Q: The target is a bacterial DUF2237 domain-containing protein: MANQKNVLGTTLKLCCGNTGYTREGFCYVPEGDIGNHSVCAIVSEEFLNYSLSRGNDLITPNPMYQFKGLKPGDKWCLCAMRWREALNMDVAPKIDLEATNEAALTIIPLETLQQFSYKN

The starting design is a 68-residue minibinder: SKEEERELIRLQKEIISRFKNPERGKEFIFKVLFPVDIPPPIKDQIKILKEALKSQELKDWIKEDLLQ

Predicted structure:
Amino acid sequence: MANQKNVLGTTLKLCCGNTGYTREGFCYVPEGDIGNHSVCAIVSEEFLNYSLSRGNDLITPNPMYQFKGLKPGDKWCLCAMRWREALNMDVAPKIDLEATNEAALTIIPLETLQQFSYKN
Amino acid sequence: SKEEERELIRLQKEIISRFKNPERGKEFIFKVLFPVDIPPPIKDQIKILKEALKSQELKDWIKEDLLQ
């Protein structure tokens, strides 16, 4: 699981805290991750509200899953297809490319991801 | 555990195999069964997949997939 690569071809970096399919803070994509939770995104208010409207509630705390809810500016590993859908609706959040798993490239072209690179 | 991971993958493959287009089967799993980017614990995921195999929602998605 460790030493997966990011979309730039280097070692995948930490996204944030306990995000990720494995909840280790990295956007690891093991075989069982059908959703491909590869995209380390810096969520915005617009994206969070859009995601809620699509049934992807990332705002409300879920203590059963040890999830405290996200606020604008937080990082989270998103399903690549859901990020692409948000892009098509002009609400896609910025991306930490070094923390975004290369598995995202099966869904989203590198050029598109680069346009959304988060500038610290 | 490794045993739970294998059972999870087996159940996912069983659902996907019922679709003409495997991508529609994957879409059913992550959009209908697991719509939130907060993956449940693996035991809960297994339980959800087992119930989905008996569900009307799966039957409806398979029927739609066969129509195109």
């Amino acid at each position: 699981m460790a030493n997966q690569k990011n979309v730039l071809g280097t070692t995948l970096k930490l996204c944030c805290g306990n995000t990720g399919y494995t909840r280790e803070g990295f956007c690891y994509v093991p075989e069982g991750d059908i959703g491909n939770h590869s995209v380390c995104a810096i969520v915005s208010e617009e994206f969070l509200n859009y995601s809620l409207s699509r049934g992807n509630d990332l705002i409300t705390p879920n203590p059963m899953y040890q999830f405290k809810g996200l606020k604008p500016g937080d990082k989270w590993c998103l399903c690549a297809m859901r990020w692409r859908e948000a892009l098509n609706m002009d609400v896609a959040p910025k991306i930490d490319l070094e923390a975004t798993n290369e598995a995202a490239l099966t869904i989203i072209p590198l050029e598109t991801l680069q346009q959304f690179s988060y500038k610290n | 555990s490794k045993e739970e991971e294998r059972e999870l993958i087996r159940l996912q493959k069983e659902i996907i195999s019922r679709f003409k287009n495997p991508e529609r089967g994957k879409e059913f799993i992550f959009k209908v069964l697991f719509p939130v980017d907060i993956p449940p614990p693996i035991k809960d995921q297994i339980k959800i997949l087992k119930e989905a195999l008996k569900s009307q929602e799966l039957k409806d998605w398979i029927k739609e997939d066969l129509l195109q």

How does it sit?

A: Binder helices 1 and 2 lie against target E31, G32 and I34, with binder F30 reaching target C79 and M81. In the following loop, binder D37 forms a salt bridge with target R82, while I38 and three prolines rest among target Y21, Y65 and F67. All structures and outcomes here are computed, with no experimental measurement behind them.

Q: What do the binder replacements L8T and Q45N do in the first round?

A: Predicted binding is reduced, so the start remains the running best. Position 8 in helix 1 loses its glancing contact with target Y21 and G32. In helix 3, N45 still hydrogen-bonds to target Y21, but elsewhere the salt bridge from binder K31 to target E85 disappears. Neither replacement can be blamed alone.

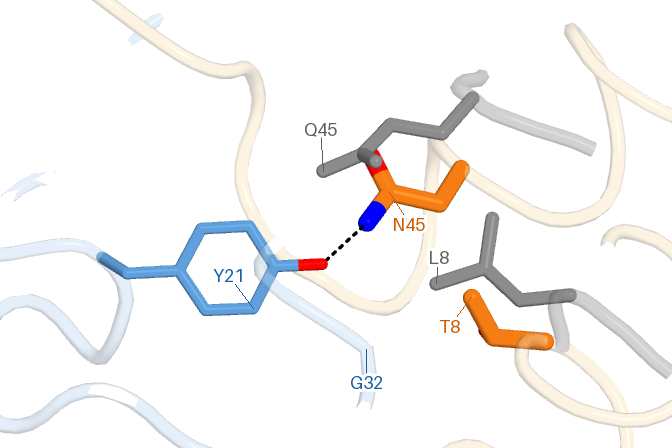
Q45N and L8T near target Y21 and G32, with old side chains gray, new ones orange and target residues blue. In every panel, a dashed line is a polar contact in that particular model; the text counts only contacts that most of the models share.

Q: What about K26E with D37P?

A: The design is far less likely to bind, by the model, which cannot place it reliably. K26 in helix 2 originally leans on target I34, and D37 supplements its salt bridge with hydrogen bonds to target H37, N56, W76 and C79. Proline has neither a charge nor a backbone NH, so it probably cannot sustain that network.

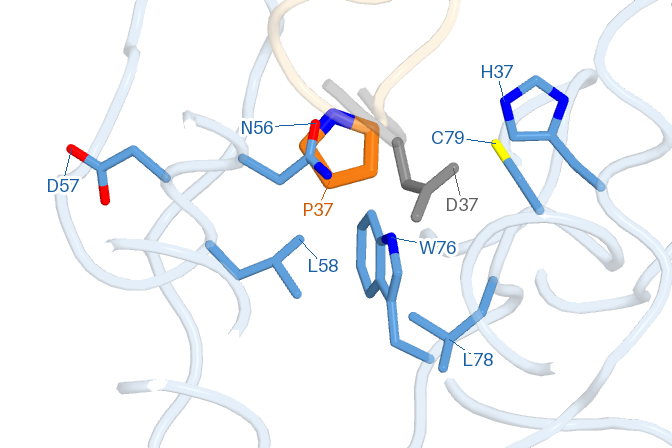
D37P among target H37, N56, W76 and C79.

Q: And Q12M, F30M and P35G?

A: The predicted effect is strongly negative, again with no dependable placement. In the running best, Q12 hydrogen-bonds to the backbone of target G32, and the F30 and P35 backbones bond to target R82. Losing an amide, an aromatic ring or proline's stiffness could each matter.

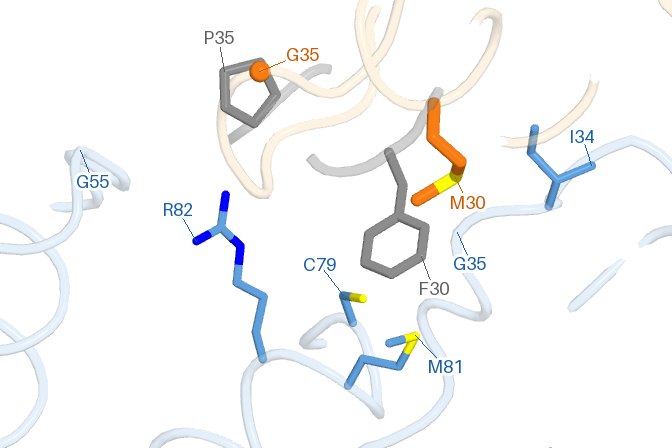
F30M and P35G beside target G35, C79, M81 and R82.

Q: How do P35L and P39V fare in the loop?

A: They are inferior by the score. L35 keeps the backbone bond to target R82, and V39 adds target H37 and R23 to its contact with Y21. However, binder F30 loses its packing with target M81 and its bond to R82, suggesting that the altered loop unsettles helix 2.

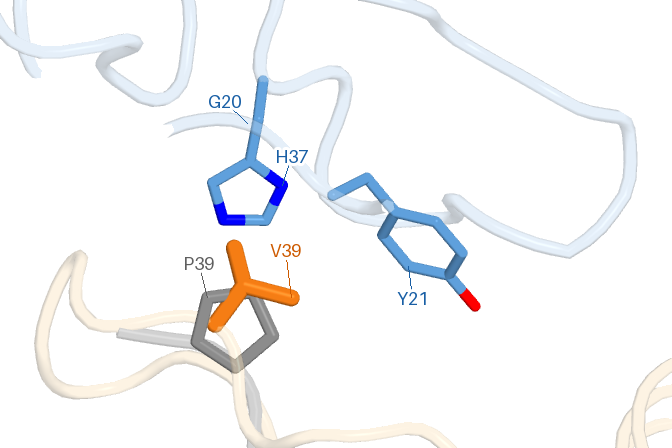
P39V next to target G20, Y21 and H37.

Q: What happens with I9V, I29L and P41W?

A: The modelled interface improves, making this the running best. V9 and L29 preserve contacts with target E31 and I34, respectively. Where P41 meets only target Y65, the broad tryptophan also reaches target R23 and Q66 and hydrogen-bonds to the M64 backbone. That reach may help, but its contribution is not isolated.

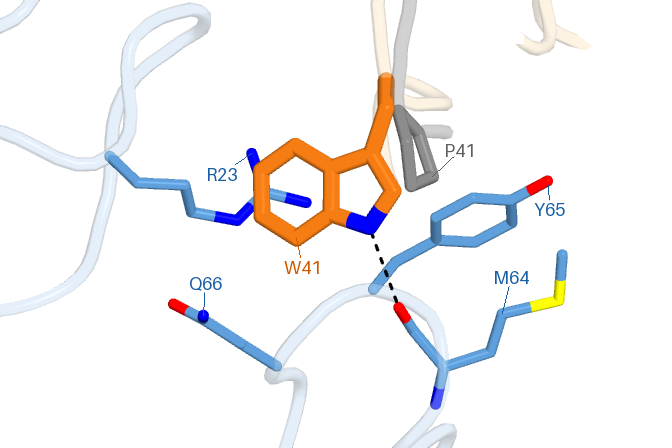
P41W with target R23, M64, Y65 and Q66.

Q: What follows from V9I and Q56G?

A: Predicted binding is improved, and both carry forward. The restored isoleucine, one carbon larger than valine, covers target G32 as well as E31, which plausibly helps. Binder position 56, in helix 4, has no lasting target contact before or after, so contacts cannot explain any part it plays.

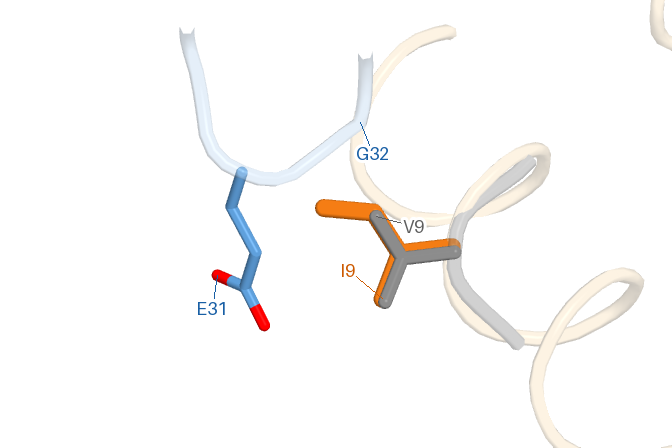
V9I beside target E31 and G32.

Q: How about V36T and D37L?

A: The modelled interface deteriorates sharply. T36 only grazes target N56, where valine sits more closely. L37 still fits against target N56, C79 and R82, but the salt bridge and side-chain hydrogen bonds vanish. Hydrophobic bulk seems a poor substitute for a carboxylate here.

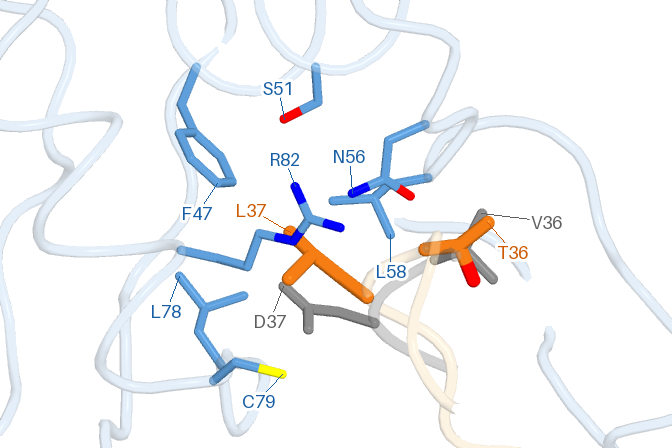
D37L and V36T among target N56, L58, C79 and R82.

Q: What do I38F, P40I and W41S give?

A: A design far inferior by the score. F38 retains contact with target Y65 and F67, and I40 with Y65, while the small S41 loses all of tryptophan's contacts. That loss, a looser loop or the bulkier ring at 38 could be responsible.

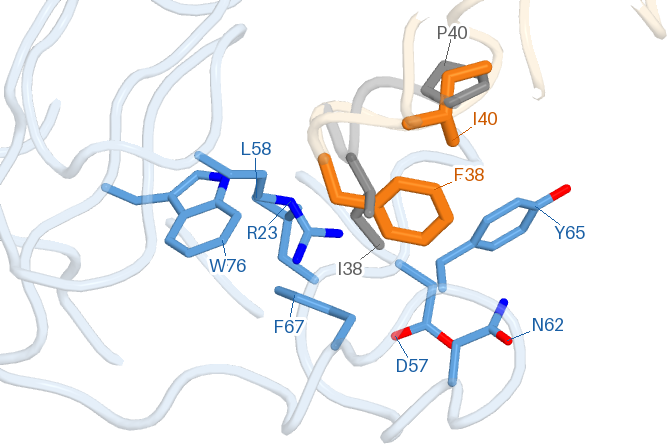
I38F and P40I near target L58, Y65 and F67.

Q: And L29Q with Q45A?

A: Predicted binding is greatly reduced. Q29 still touches target I34, but sets a polar amide against a hydrophobic side chain. A45 gives up both the hydrogen bond and the packing with target Y21. Either change could be costly.

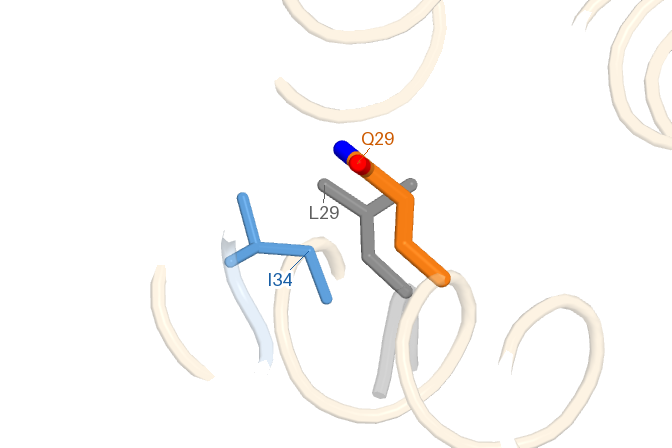
L29Q against target I34.

Q: What is the effect of V36I, I38F and D44R?

A: It is predicted to be strongly negative. Each new side chain gains contact: I36 with target D57, F38 with target R23 and W76, and R44 in helix 3 with target Y65. Yet binder P40 leaves target Y65, and W41 loses target M64 and Q66. The added bulk may displace the loop's far end.

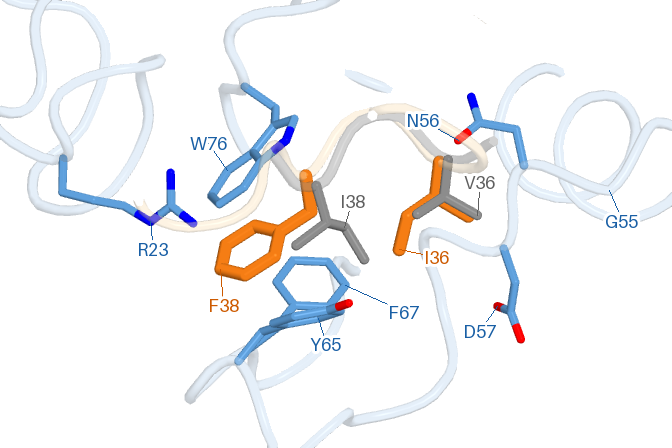
I38F and V36I with target R23, N56, D57, Y65 and W76.

Q: Where do I9Y and I38W lead?

A: By the model, this variant is much less likely to bind. Y9 gains a hydrogen bond to target E31 but loses G32. W38 adds target N62 and a bond to the D57 backbone, while binder Q45 stops packing against target Y21. Despite the new bonds, large aromatics may fit these sites poorly.

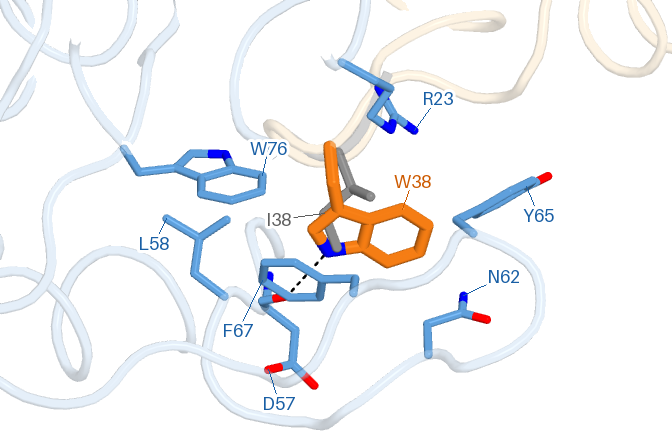
I38W among target D57, N62, Y65 and F67.

Q: What about D37V and Q45N?

A: The pair is far inferior by the score, and no reliable bound arrangement emerges. Valine cannot reproduce aspartate's salt bridge with target R82. Because N45 still reaches target Y21 in the first round, D37V is the likelier cause.

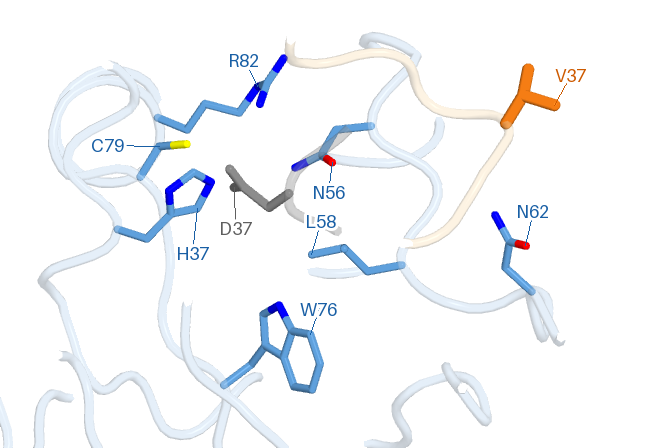
D37V, laid onto the earlier design's pose, near target N56, C79 and R82.

Q: How do V36T, W41P and L66A turn out?

A: The predicted effect is positive, and this becomes the running best. T36 stays against target N56 and adds a backbone bond to R82. The restored P41 touches only target Y65, and binder position 66 in helix 4 remains without steady contact. Elsewhere, binder F30 gains target M81 and D37 gains target L58, perhaps reflecting better seating. Tryptophan at 41 is thus dispensable here, and the earlier setback involving T36 probably stems from D37L.

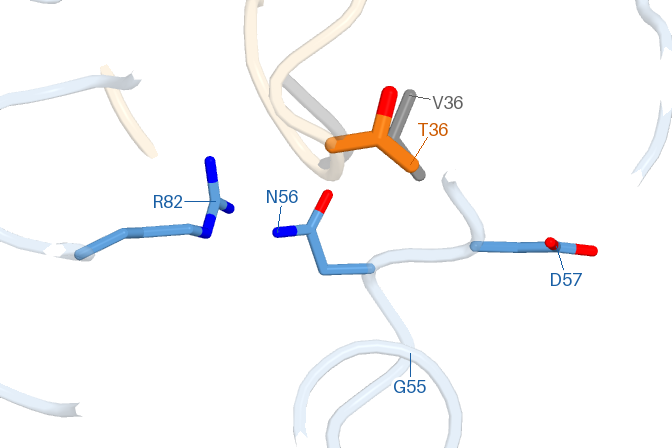
V36T beside target G55, N56, D57 and R82.

Q: What comes of P39E and Q45E?

A: Predicted binding is sharply reduced. E39 keeps proline's partners, target Y21 and H37, and adds polar bonds, including a salt bridge with target R23. E45 holds on to target Y21, though binder D37 loses target L58. The contacts do not explain so large a drop; lost rigidity or partly buried charges might.

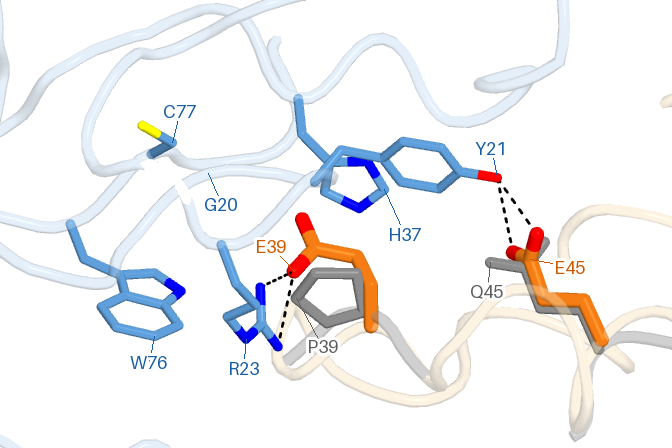
P39E and Q45E near target Y21, R23 and H37.

Q: And L8T, I9Y and I38M?

A: The modelled interface deteriorates greatly. Position 8 stays marginal, and Y9 again loses target G32. M38 trades target L58 for N62 and W76, while binder F30 slips off target M81. Compact, branched isoleucine may seat the loop better than flexible methionine.

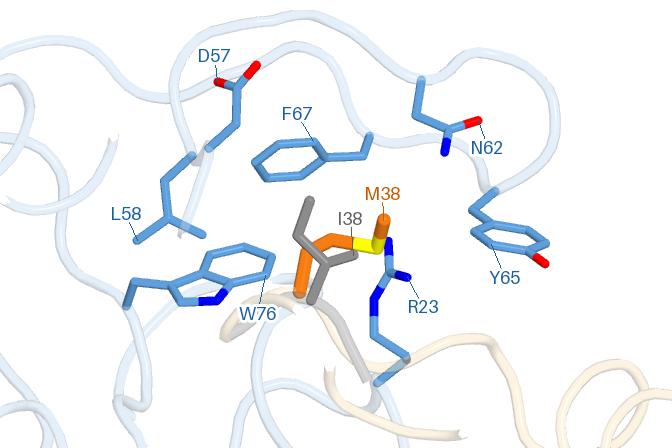
I38M among target L58, N62, Y65, F67 and W76.

Q: What do L8A and F30L do?

A: They make the design less likely to bind, by the model. A8 loses only faint contacts. At the other site, L30 abandons target G35, C79, M81 and R82 for I34, which suggests that phenylalanine's flat ring spans a patch that leucine cannot.

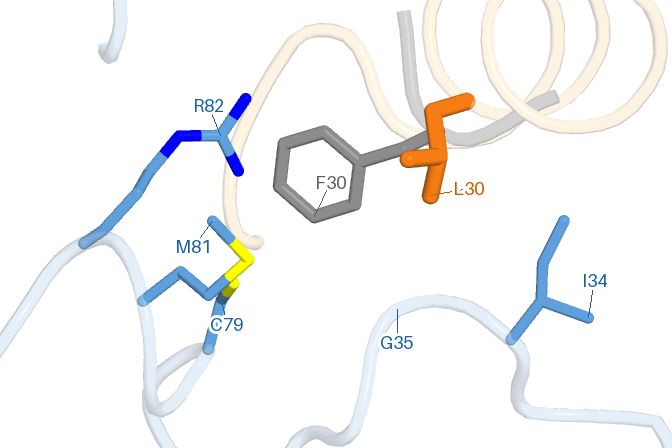
F30L with target I34, G35, C79, M81 and R82.

Q: How about K26G, F34L and P40N?

A: The result is far inferior by the score. F34 lies across target Y21, I34, G35 and H37, whereas L34 makes no lasting contact. G26 loses a light touch on target I34, N40 merely brushes target Y65, and binder F30 leaves target G35 and C79. Lost aromatic packing and a more flexible backbone may both contribute.

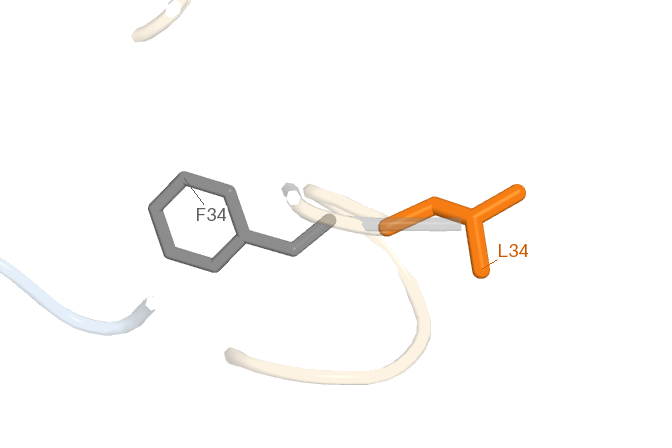
F34L, with the old binder laid onto the new pose and no target residue close enough to draw.

Q: Which design is best overall?

A: The one carrying I29L, V36T, Q56G and L66A, with I9 and P41 restored. Its predicted binding is greatly improved over the start, and its interface is confidently modelled.

Its sequence is: SKEEERELIRLQKEIISRFKNPERGKEFLFKVLFPTDIPPPIKDQIKILKEALKSGELKDWIKEDALQ

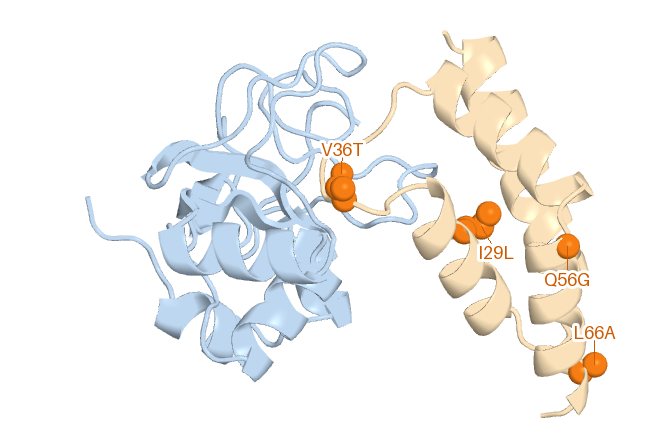
The whole final complex, target pale blue and binder pale orange, with side chains that differ from the start as orange spheres.

Q: What does this target want from a binder?

A: The predictions favor aspartate at binder position 37, pairing with target R82 and hydrogen-bonding to N56, W76 and C79. Around it, they favor aromatic F30 and F34 over the patch around target G35, compact T36 beside target N56, and branched I38 against target L58, Y65 and F67. Prolines at 39 and 40 suit the target's tyrosines, while 41 accepts proline or tryptophan. On the helices, aliphatic I9 and L29 cover target E31 and I34, and the neutral amides of Q12 and Q45 bond to target G32 and Y21.

The predictions disfavor removing the carboxylate at 37, putting aromatics or methionine at 38, losing either phenylalanine, tyrosine at 9, and paired glutamates at 39 and 45. Because every round combines replacements, these preferences are inferences, and extra contacts alone do not ensure better predicted binding.